A phenylalanine on a β-strand marks this site on a bacterial TIGR02453 family protein, which also takes in the neighbouring loops and a partly hydrophobic helix face. A 73-residue minibinder was edited against it. All structures and binding effects described here were computed, and none was measured.

Target sequence: MISPNIIKFLTTLKKNNNRDWFNKNKKWYQSSREEFEVYVHCLISEIQKFDADIRFLAAKDCIFRIYRDVRFSKDKSPYKTNFGAFIVKDGRKSGNAGYYLHIEPGSSFLGGGIYMPPAETLRVVRKEIFENIEEFK

Starting binder: SNPLVYVFAVAAAALEKADGEPALNVVARERDGRVTSIATNARGREVTAVLDRETNRVTLRLPDGRTRTFRRQ

A model of the two together, with the target as the first chain:
């Protein structure tokens, strides 16, 4: 089960997506991120039961940053309203197929494989990868 | 076990068992006390798995349209 604290944090961040609020609530962000990291750690442990390639991954190395790259967006909100993780053999920069975990209030999912997901899911996955391209290089 | 991973794996395994081709694409989503997964393979065959977290029951919709229901664990 996804932690209620993570969901409450992301819900509140969506309503208060600005630098002043985030800085005042930095400890809440840090605790929520730590809970997400534990969730990802456990998820890796379960995935490796059926996908041996998912061994030797640290959860912290799979997790995307909370900061948005807004250079090419009309929405200038500085923070994502989701936590995301890309769980893949040899890390996010490997080019391998993997699992994308997306935690967002009302819109959480786990996707995997090389495939054609529903269009909305595909847009979310593409947006995360495109906005975090520096992390993939 | 994590409900997202569980339903993800159930949908993928059920598809491979029913059709013989491994799942190529799997998505699992959680909303309103239900976890739903759709697995598809290269032949375009599909399994949908739904876990109702309140009752702990899983409902599969197989590629031929039949349904199967069982209790998680």
């Amino acid at each position: 089960m996804i932690s209620p604290n993570i969901i409450k944090f992301l819900t509140t961040l969506k309503k208060n997506n600005n630098r002043d609020w985030f800085n005042k609530n930095k400890k809440w962000y840090q605790s929520s991120r730590e809970e997400f990291e534990v969730y990802v750690h456990c998820l890796i442990s379960e995935i490796q039961k059926f996908d041996a390639d998912i061994r030797f991954l640290a959860a912290k190395d799979c997790i995307f940053r909370i900061y948005r790259d807004v250079r090419f967006s009309k929405d200038k909100s500085p923070y994502k309203t989701n936590f995301g993780a890309f769980i893949v053999k040899d890390g996010r920069k490997s080019g391998n197929a993997g699992y994308y975990l997306h935690i967002e209030p009302g819109s959480s999912f786990l996707g995997g494989g090389i495939y054609m997901p529903p269009a909305e899911t595909l847009r979310v996955v593409r947006k995360e990868i495109f906005e975090n391209i520096e992390e993939f290089k | 076990s994590n409900p997202l991973v569980y339903v993800f794996a159930v949908a993928a395994a059920a598809l491979e068992k029913a059709d013989g081709e491994p799942a190529l694409n799997v998505v699992a989503r959680e909303r309103d006390g239900r976890v739903t997964s759709i697995a598809t393979n290269a032949r375009g065959r599909e399994v949908t798995a739904v876990l109702d977290r309140e009752t702990n029951r899983v409902t599969l919709r197989l590629p031929d349209g039949r349904t199967r229901t069982f209790r998680r664990q």

In the starting model, the binder's first strand paired with the target backbone at S108, L110 and G112, while binder V27 and R29 rested on target F109. From the binder's first helix, V5 met target L43, E46, I47 and F50, and F8 lay against target Y99 and L110 through G112. Each step edited the best binder so far, called the template.

Step 1 made I38V in the binder's second strand, where isoleucine had no lasting contact with the target. Predicted affinity rose, and the variant became the template. Valine made no lasting contact either, so the interface offered no explanation.

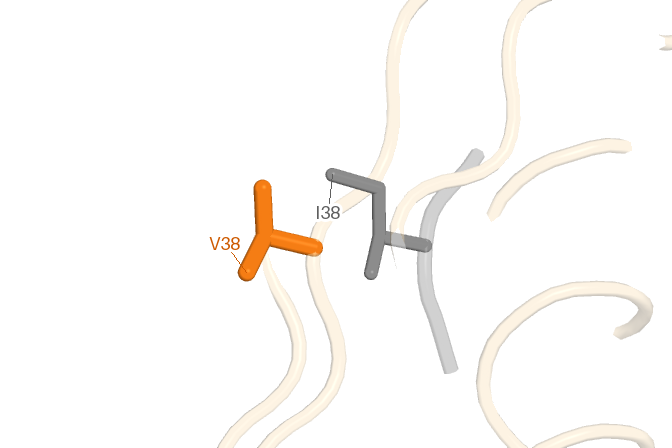
I38V, with no target residue near enough to draw; close-ups show old side chains in gray, new ones in orange and target residues in blue. Here and below, any dashes link polar atoms that lie close in one sampled model; the text follows the consensus of the predictions, so the two can differ.

Step 2 tried R29L in the first strand, replacing an arginine that leaned on target F109. Predicted affinity fell sharply, and the template was kept. The variant could not be placed reliably on the target. Arginine offers a long aliphatic stem and a charged tip, and leucine may have lacked the reach or the polarity needed here.

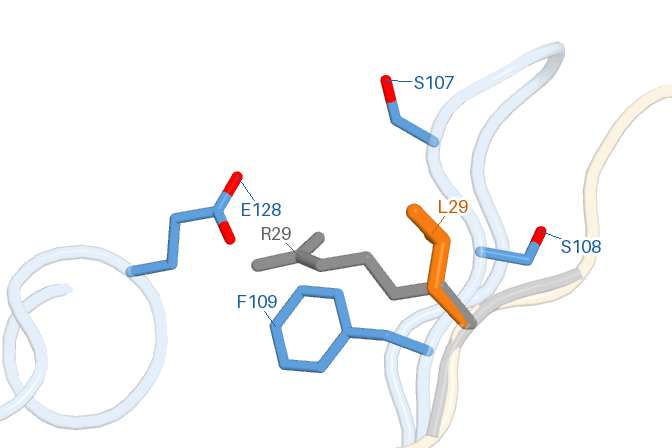
R29L, overlaid on the earlier pose, with target S107, S108, F109 and E128.

In step 3, P3I replaced a first-helix proline that grazed target M1. The variant was a poorer predicted binder and was dropped. Isoleucine held no persistent target contact. Proline is well suited to the first turn of a helix, so its value may have been structural.

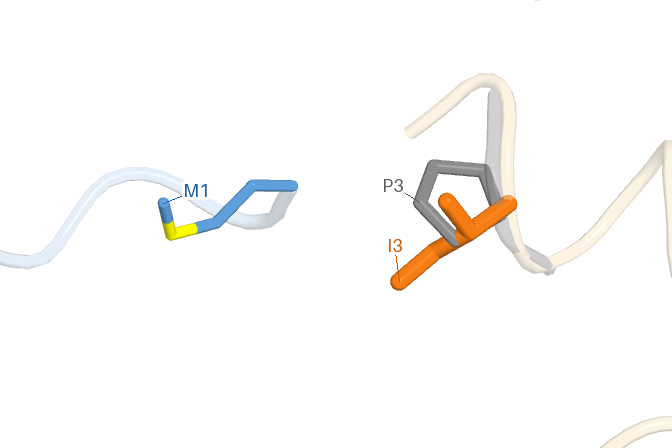
P3I beside target M1.

Step 4 introduced N2R in the binder's N-terminal loop, where asparagine hydrogen-bonded to target Y39 and made a backbone hydrogen bond with target E46. Predicted affinity was far lower, and the edit was discarded. No dependable binding mode emerged. Despite the nearby glutamate, arginine was probably too large to reproduce this close polar fit.

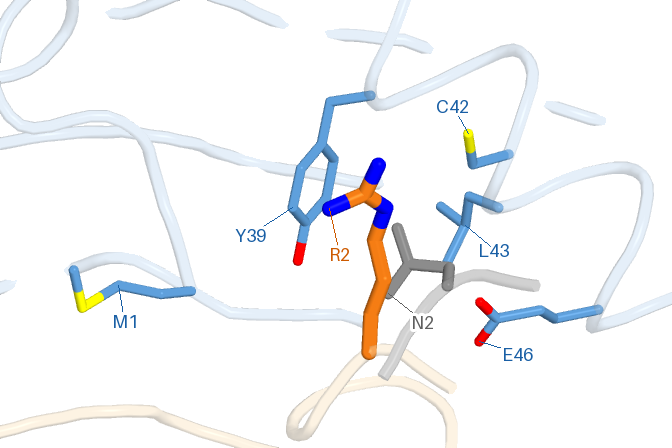
N2R with target M1, Y39, C42, L43 and E46.

The edit in step 5, N25G, removed a first-strand side chain that sat against target I114. Predicted affinity was essentially unchanged, so the template stayed. Glycine only brushed target G112, G113 and Y115, while binder T40 gained contact with Y115, which may have offset the loss.

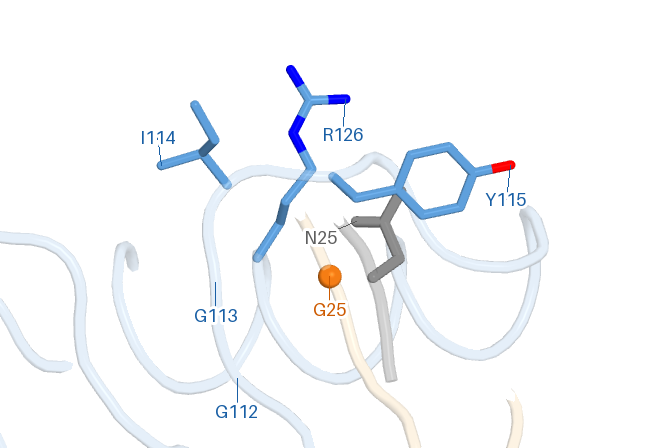
N25G with target G112, G113, I114, Y115 and R126.

Step 6 made L4I in the first helix, where leucine lightly touched target Y39, L101 and L110. Predicted affinity fell, and leucine was retained. Isoleucine packed against L110, but binder V5 lost target I47. Branching close to the backbone may have shifted the helix, gaining one contact at the cost of another.

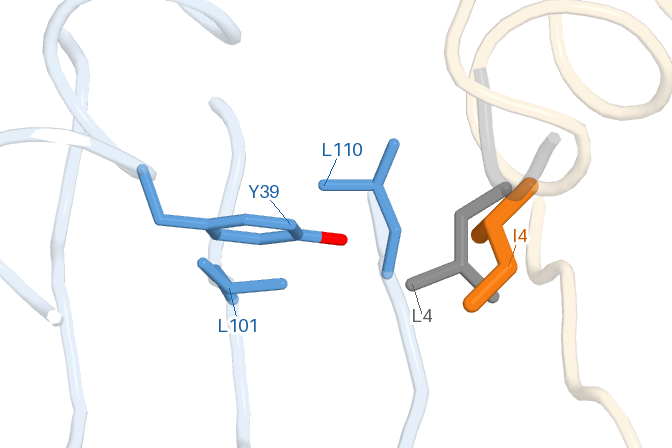
L4I with target Y39, L101 and L110.

Step 7 combined S1H, N2V and F8G. Serine had skimmed target E46, asparagine had bonded to target Y39 and E46, and phenylalanine had covered target Y99 and L110 through G112. This was a much poorer predicted binder and was set aside. Its placement was uncertain. Losing both a polar side chain and a large aromatic ring plausibly undermined docking, though their effects could not be separated.

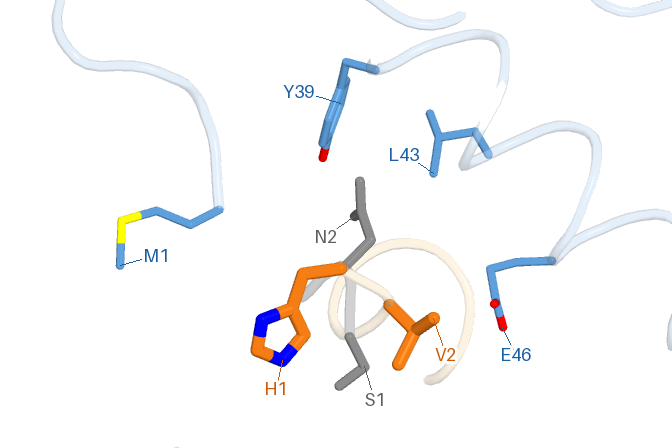
N2V and S1H with target M1, Y39, L43 and E46.

Step 8 brought together V5I, A23D and L24Y. Valine had nestled among target L43, E46, I47 and F50, the loop alanine had no regular partner, and L24 in the first strand shared a backbone hydrogen bond with target I114. Predicted affinity was lower, and the template stood. Isoleucine kept valine's contacts and added target L110, aspartate met I114, and the tyrosine backbone bonded to target I114 and Y115. These added contacts did not account for the decline, although a carboxylate against isoleucine is a poor chemical match.

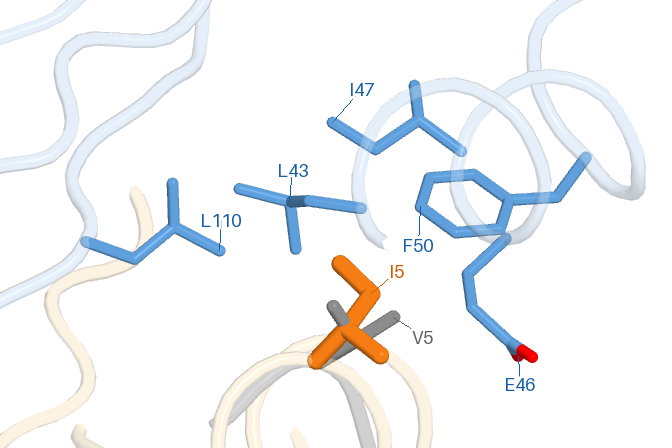
V5I with target L43, E46, I47, F50 and L110.

In step 9, A12M lengthened a first-helix residue that had no sustained target contact. Predicted affinity was higher, and the edit was carried forward. Methionine reached target F50, already touched by binder V5 and A9. Its flexible, sulfur-containing chain suits an aromatic surface and probably extended this hydrophobic cluster.

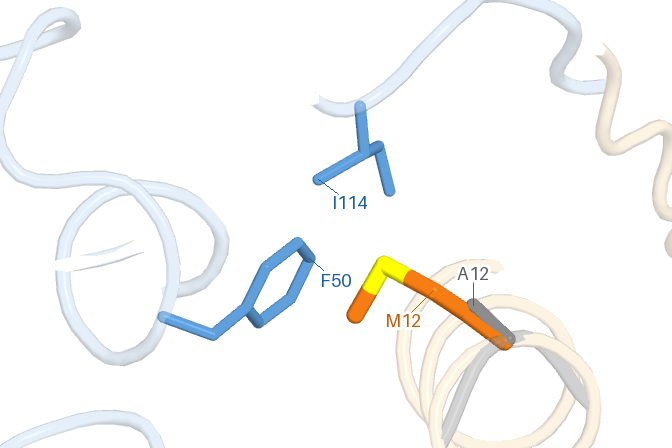
A12M, with the old binder overlaid on the new pose, near target F50 and I114.

Step 10 made P22R, E30V and S37A. The loop proline had rested on target M116, the first-strand glutamate had paired through its backbone with target S108, and the second-strand serine had no stable contact. The result was a better predicted binder, and all three edits entered the template. Valine kept the backbone bond and packed against target M1, as did binder R53, while R22 and A37 had no firm contacts. Binder N25 now lay against M116 and hydrogen-bonded to its backbone. A nonpolar neighbour for M1 may have helped, but no edit was tested alone.

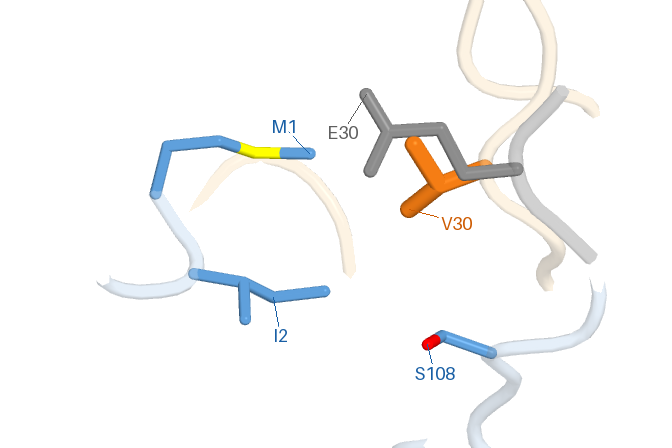
E30V with target M1, I2 and S108.

Step 11 tested S1N, N2Q and V35I. Serine had grazed target E46, asparagine had engaged target Y39 and E46, and valine in the second strand had just reached target M1. Predicted affinity held about level, and the edits were not adopted. N1 had no lasting contact, I35 packed against M1, and binder L4 met target L110. Glutamine kept the hydrogen bond to Y39 and lay against target Y39, C42 and E46, suggesting that a slightly longer neutral amide could serve here.

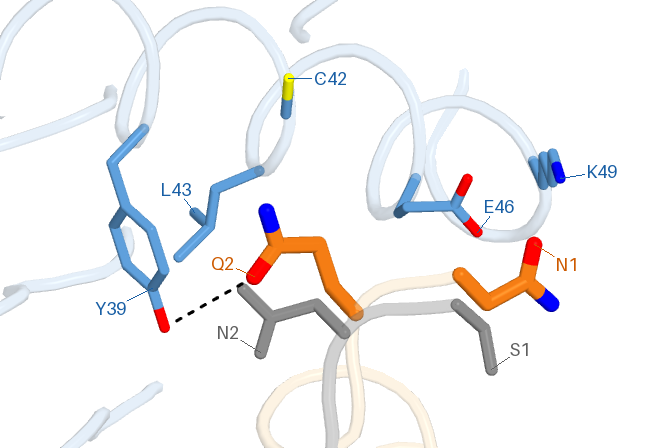
N2Q and S1N with target Y39, C42, L43, E46 and K49.

Step 12 applied L4F, F8A and A28I. Leucine had brushed target Y39, L101 and L110, phenylalanine had spanned target F50, Y99 and L110 through G112, and alanine had paired with the L110 backbone. Predicted affinity fell steeply, leaving the template in place. The model gave no trustworthy arrangement. Removing the ring may have left a cavity, while the larger residues at 4 and 28 may have crowded the interface.

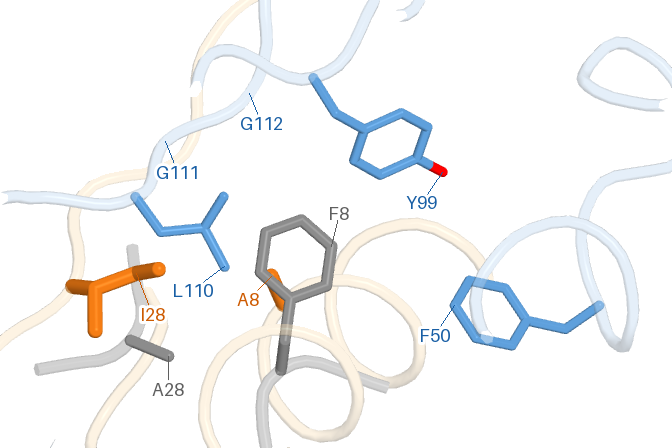
F8A and A28I with target F50, Y99, L110, G111 and G112.

Step 13 comprised N2E, L4M and V27A. Asparagine had bonded to target Y39 and E46, leucine had lightly met target Y39, L101 and L110, and valine had rested on target F109 and T121. Predicted affinity was much lower, and the set was rejected. Glutamate preserved the hydrogen bonds and touched target L43, methionine met F109, and alanine contacted target Y115 instead of valine's partners. Binder L24 gained target I114, but binder P3 and V30 lost target M1. A negative charge near E46 and the loss of valine's packing were both plausible costs.

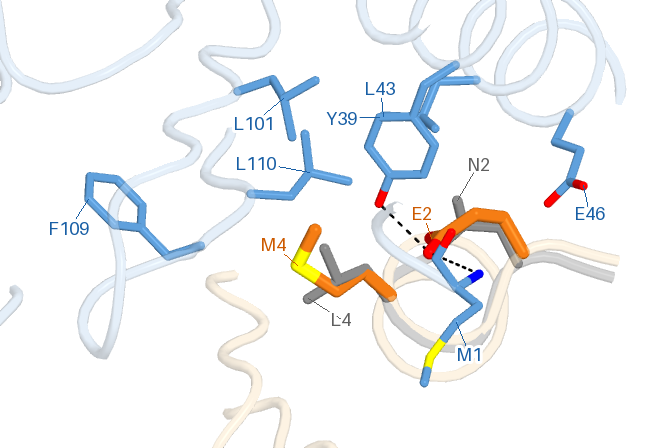
N2E and L4M with target M1, Y39, L43, E46, L101, F109 and L110.

In step 14, the edits were S1G, F8I and V30N. Serine had skimmed target E46, phenylalanine had occupied the patch around target Y99 and G111, and valine had touched target M1 while pairing with target S108. The variant was a far poorer predicted binder and went no further. Its position on the target was unresolved. Isoleucine may not have matched a flat ring over the glycines, and asparagine was a less natural partner for M1, but neither effect was isolated.

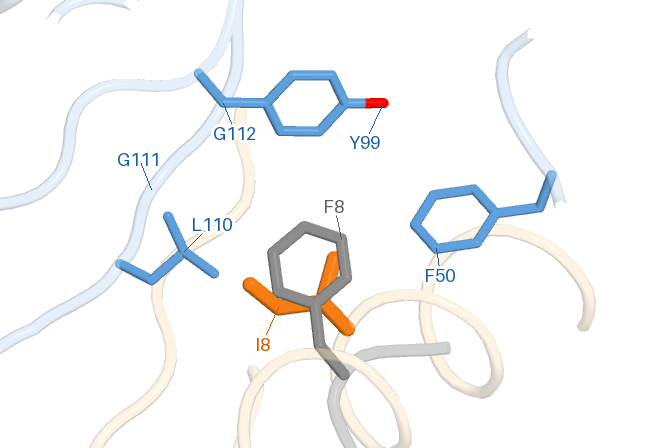
F8I with target F50, Y99, L110, G111 and G112.

Step 15 joined V7G, V30F and R53L. V7 in the first helix had no persistent target contact, V30 and the loop residue R53 both lay against target M1, and V30 also paired with target S108. Predicted affinity rose, making this the new template. Glycine stayed out of contact, F30 and L53 both packed against M1, and the S108 bond survived. More hydrophobic surroundings for the methionine were a likely benefit, though the credit belonged to the set.

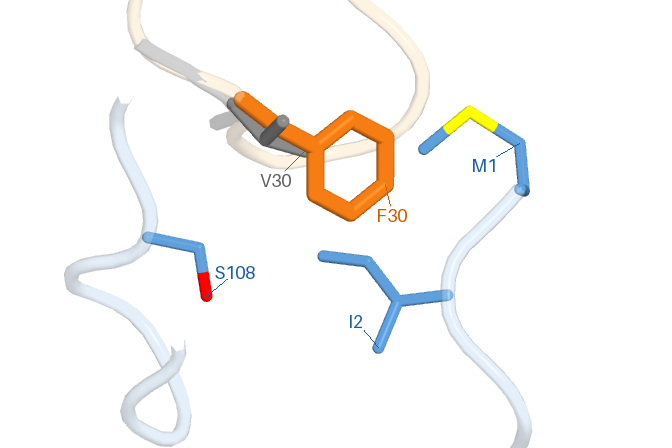
V30F with target M1, I2 and S108.

Step 16 made R29F, replacing an arginine that by then both rested on target F109 and hydrogen-bonded to target T121. A large fall in predicted affinity followed, and arginine was kept. Phenylalanine still met F109 but could not bond to T121. Binder L4 gained target L110 and binder F30 gained target I2, while binder N2 lost its packing against target Y39. Together with R29L, this suggested that hydrophobic contact could not replace arginine's polar tip.

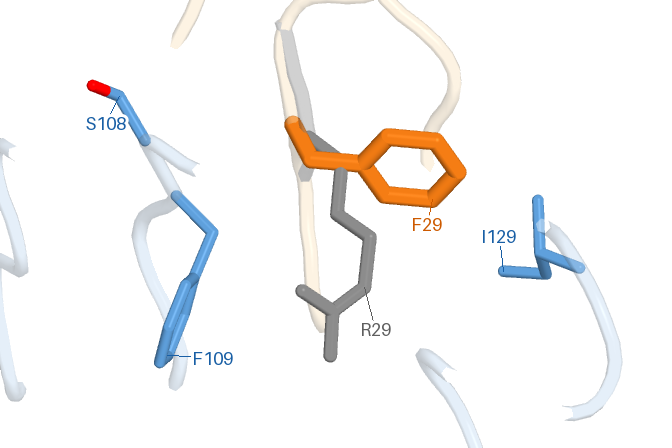
R29F, with the old binder overlaid on the new pose, near target S108, F109 and I129.

Step 17 introduced P3A, A9M and L24I, whose original residues had grazed target M1, sat against target F50 and leaned on target Y115, respectively. Predicted affinity was lower, so the template was unchanged. Methionine touched target F50 and V125, but A3 had no steady partner and I24 only brushed target G112 through I114. Binder V5 lost target I47, and binder N25 lost its packing with target M116. The added bulk may have unseated the helix, although the other edits could also have contributed.

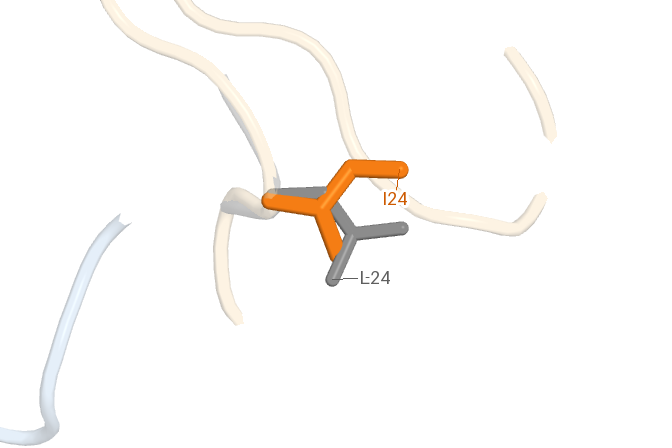
L24I, with the old binder overlaid on the new pose and no target residue near enough to draw.

Step 18 rewrote part of the first strand with V26N, V27I and A28L. V26 and A28 had formed backbone hydrogen bonds with target G112 and L110, and V27 had rested on target F109. Predicted affinity fell heavily, and the edits were abandoned. No convincing complex was obtained. Asparagine favors strands less than valine does, and the larger neighbours may have obstructed pairing.

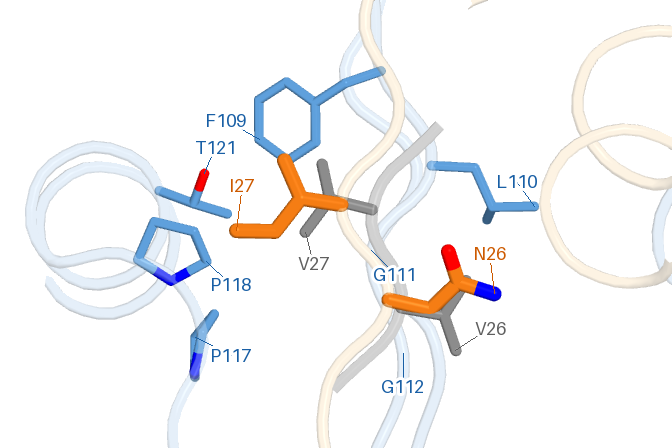
V27I and V26N, overlaid on the earlier pose, with target F109, L110, G111, G112, P117, P118 and T121.

Step 19 made A28F alone, at the alanine paired with the backbone of target L110. Predicted affinity was far lower, and the template was retained. The variant found no reliable placement. This echoed the sets containing A28I and A28L, suggesting that a bulky side chain here kept the strands apart.

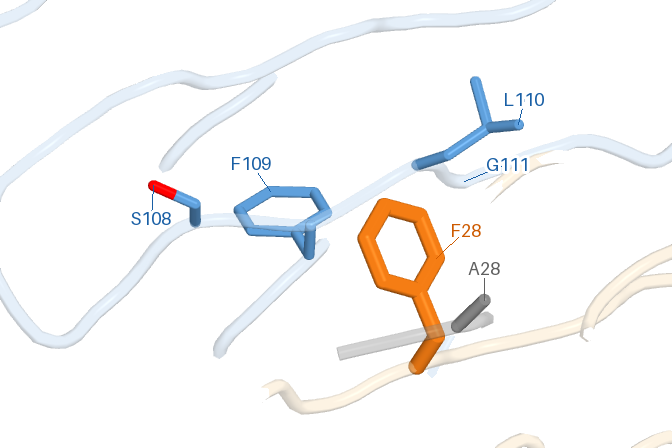
A28F, overlaid on the earlier pose, with target S108, F109, L110 and G111.

The best design overall came from step 15. It carried V7G, A12M, P22R, E30F, S37A, I38V and R53L relative to the start, and it was a much better predicted binder with a confidently modelled interface.

Final binder: SNPLVYGFAVAMAALEKADGERALNVVARFRDGRVTAVATNARGREVTAVLDLETNRVTLRLPDGRTRTFRRQ

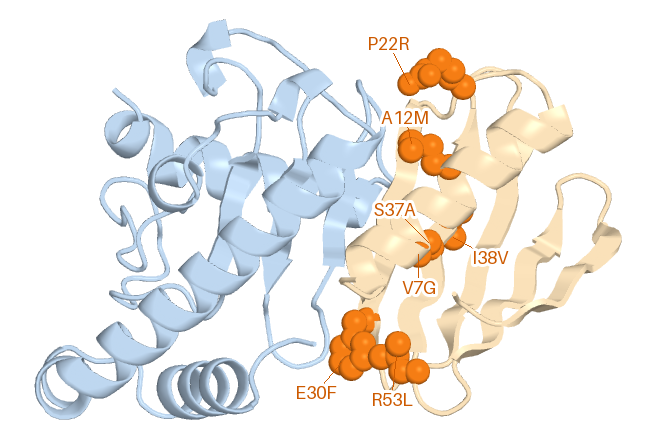
The final complex, with the target in pale blue, the binder in pale orange and side chains that differ from the start as orange spheres.

For this target, the predictions favored a binder strand pairing through positions 26, 28 and 30 with target G112, L110 and S108. Position 28 was best left as alanine. Valine at 27 and arginine at 29 covered target F109, with the arginine also bonding to target T121, and hydrophobic replacements at 29 were strongly disfavored.

On the binder's helix, the models preferred proline at 3, leucine at 4, valine at 5 against the target helix, and methionine at 12 against target F50. Every variant lacking the aromatic ring at 8 was a much poorer predicted binder, though each carried other edits. Binder position 2 suited a neutral amide directed at target Y39, and nonpolar residues at 30 and 53 were favored, within combined edits, around target M1. The predictions argued against charge at 2, bulk at 28 and loss of the ring at 8, and added contacts did not by themselves raise predicted affinity.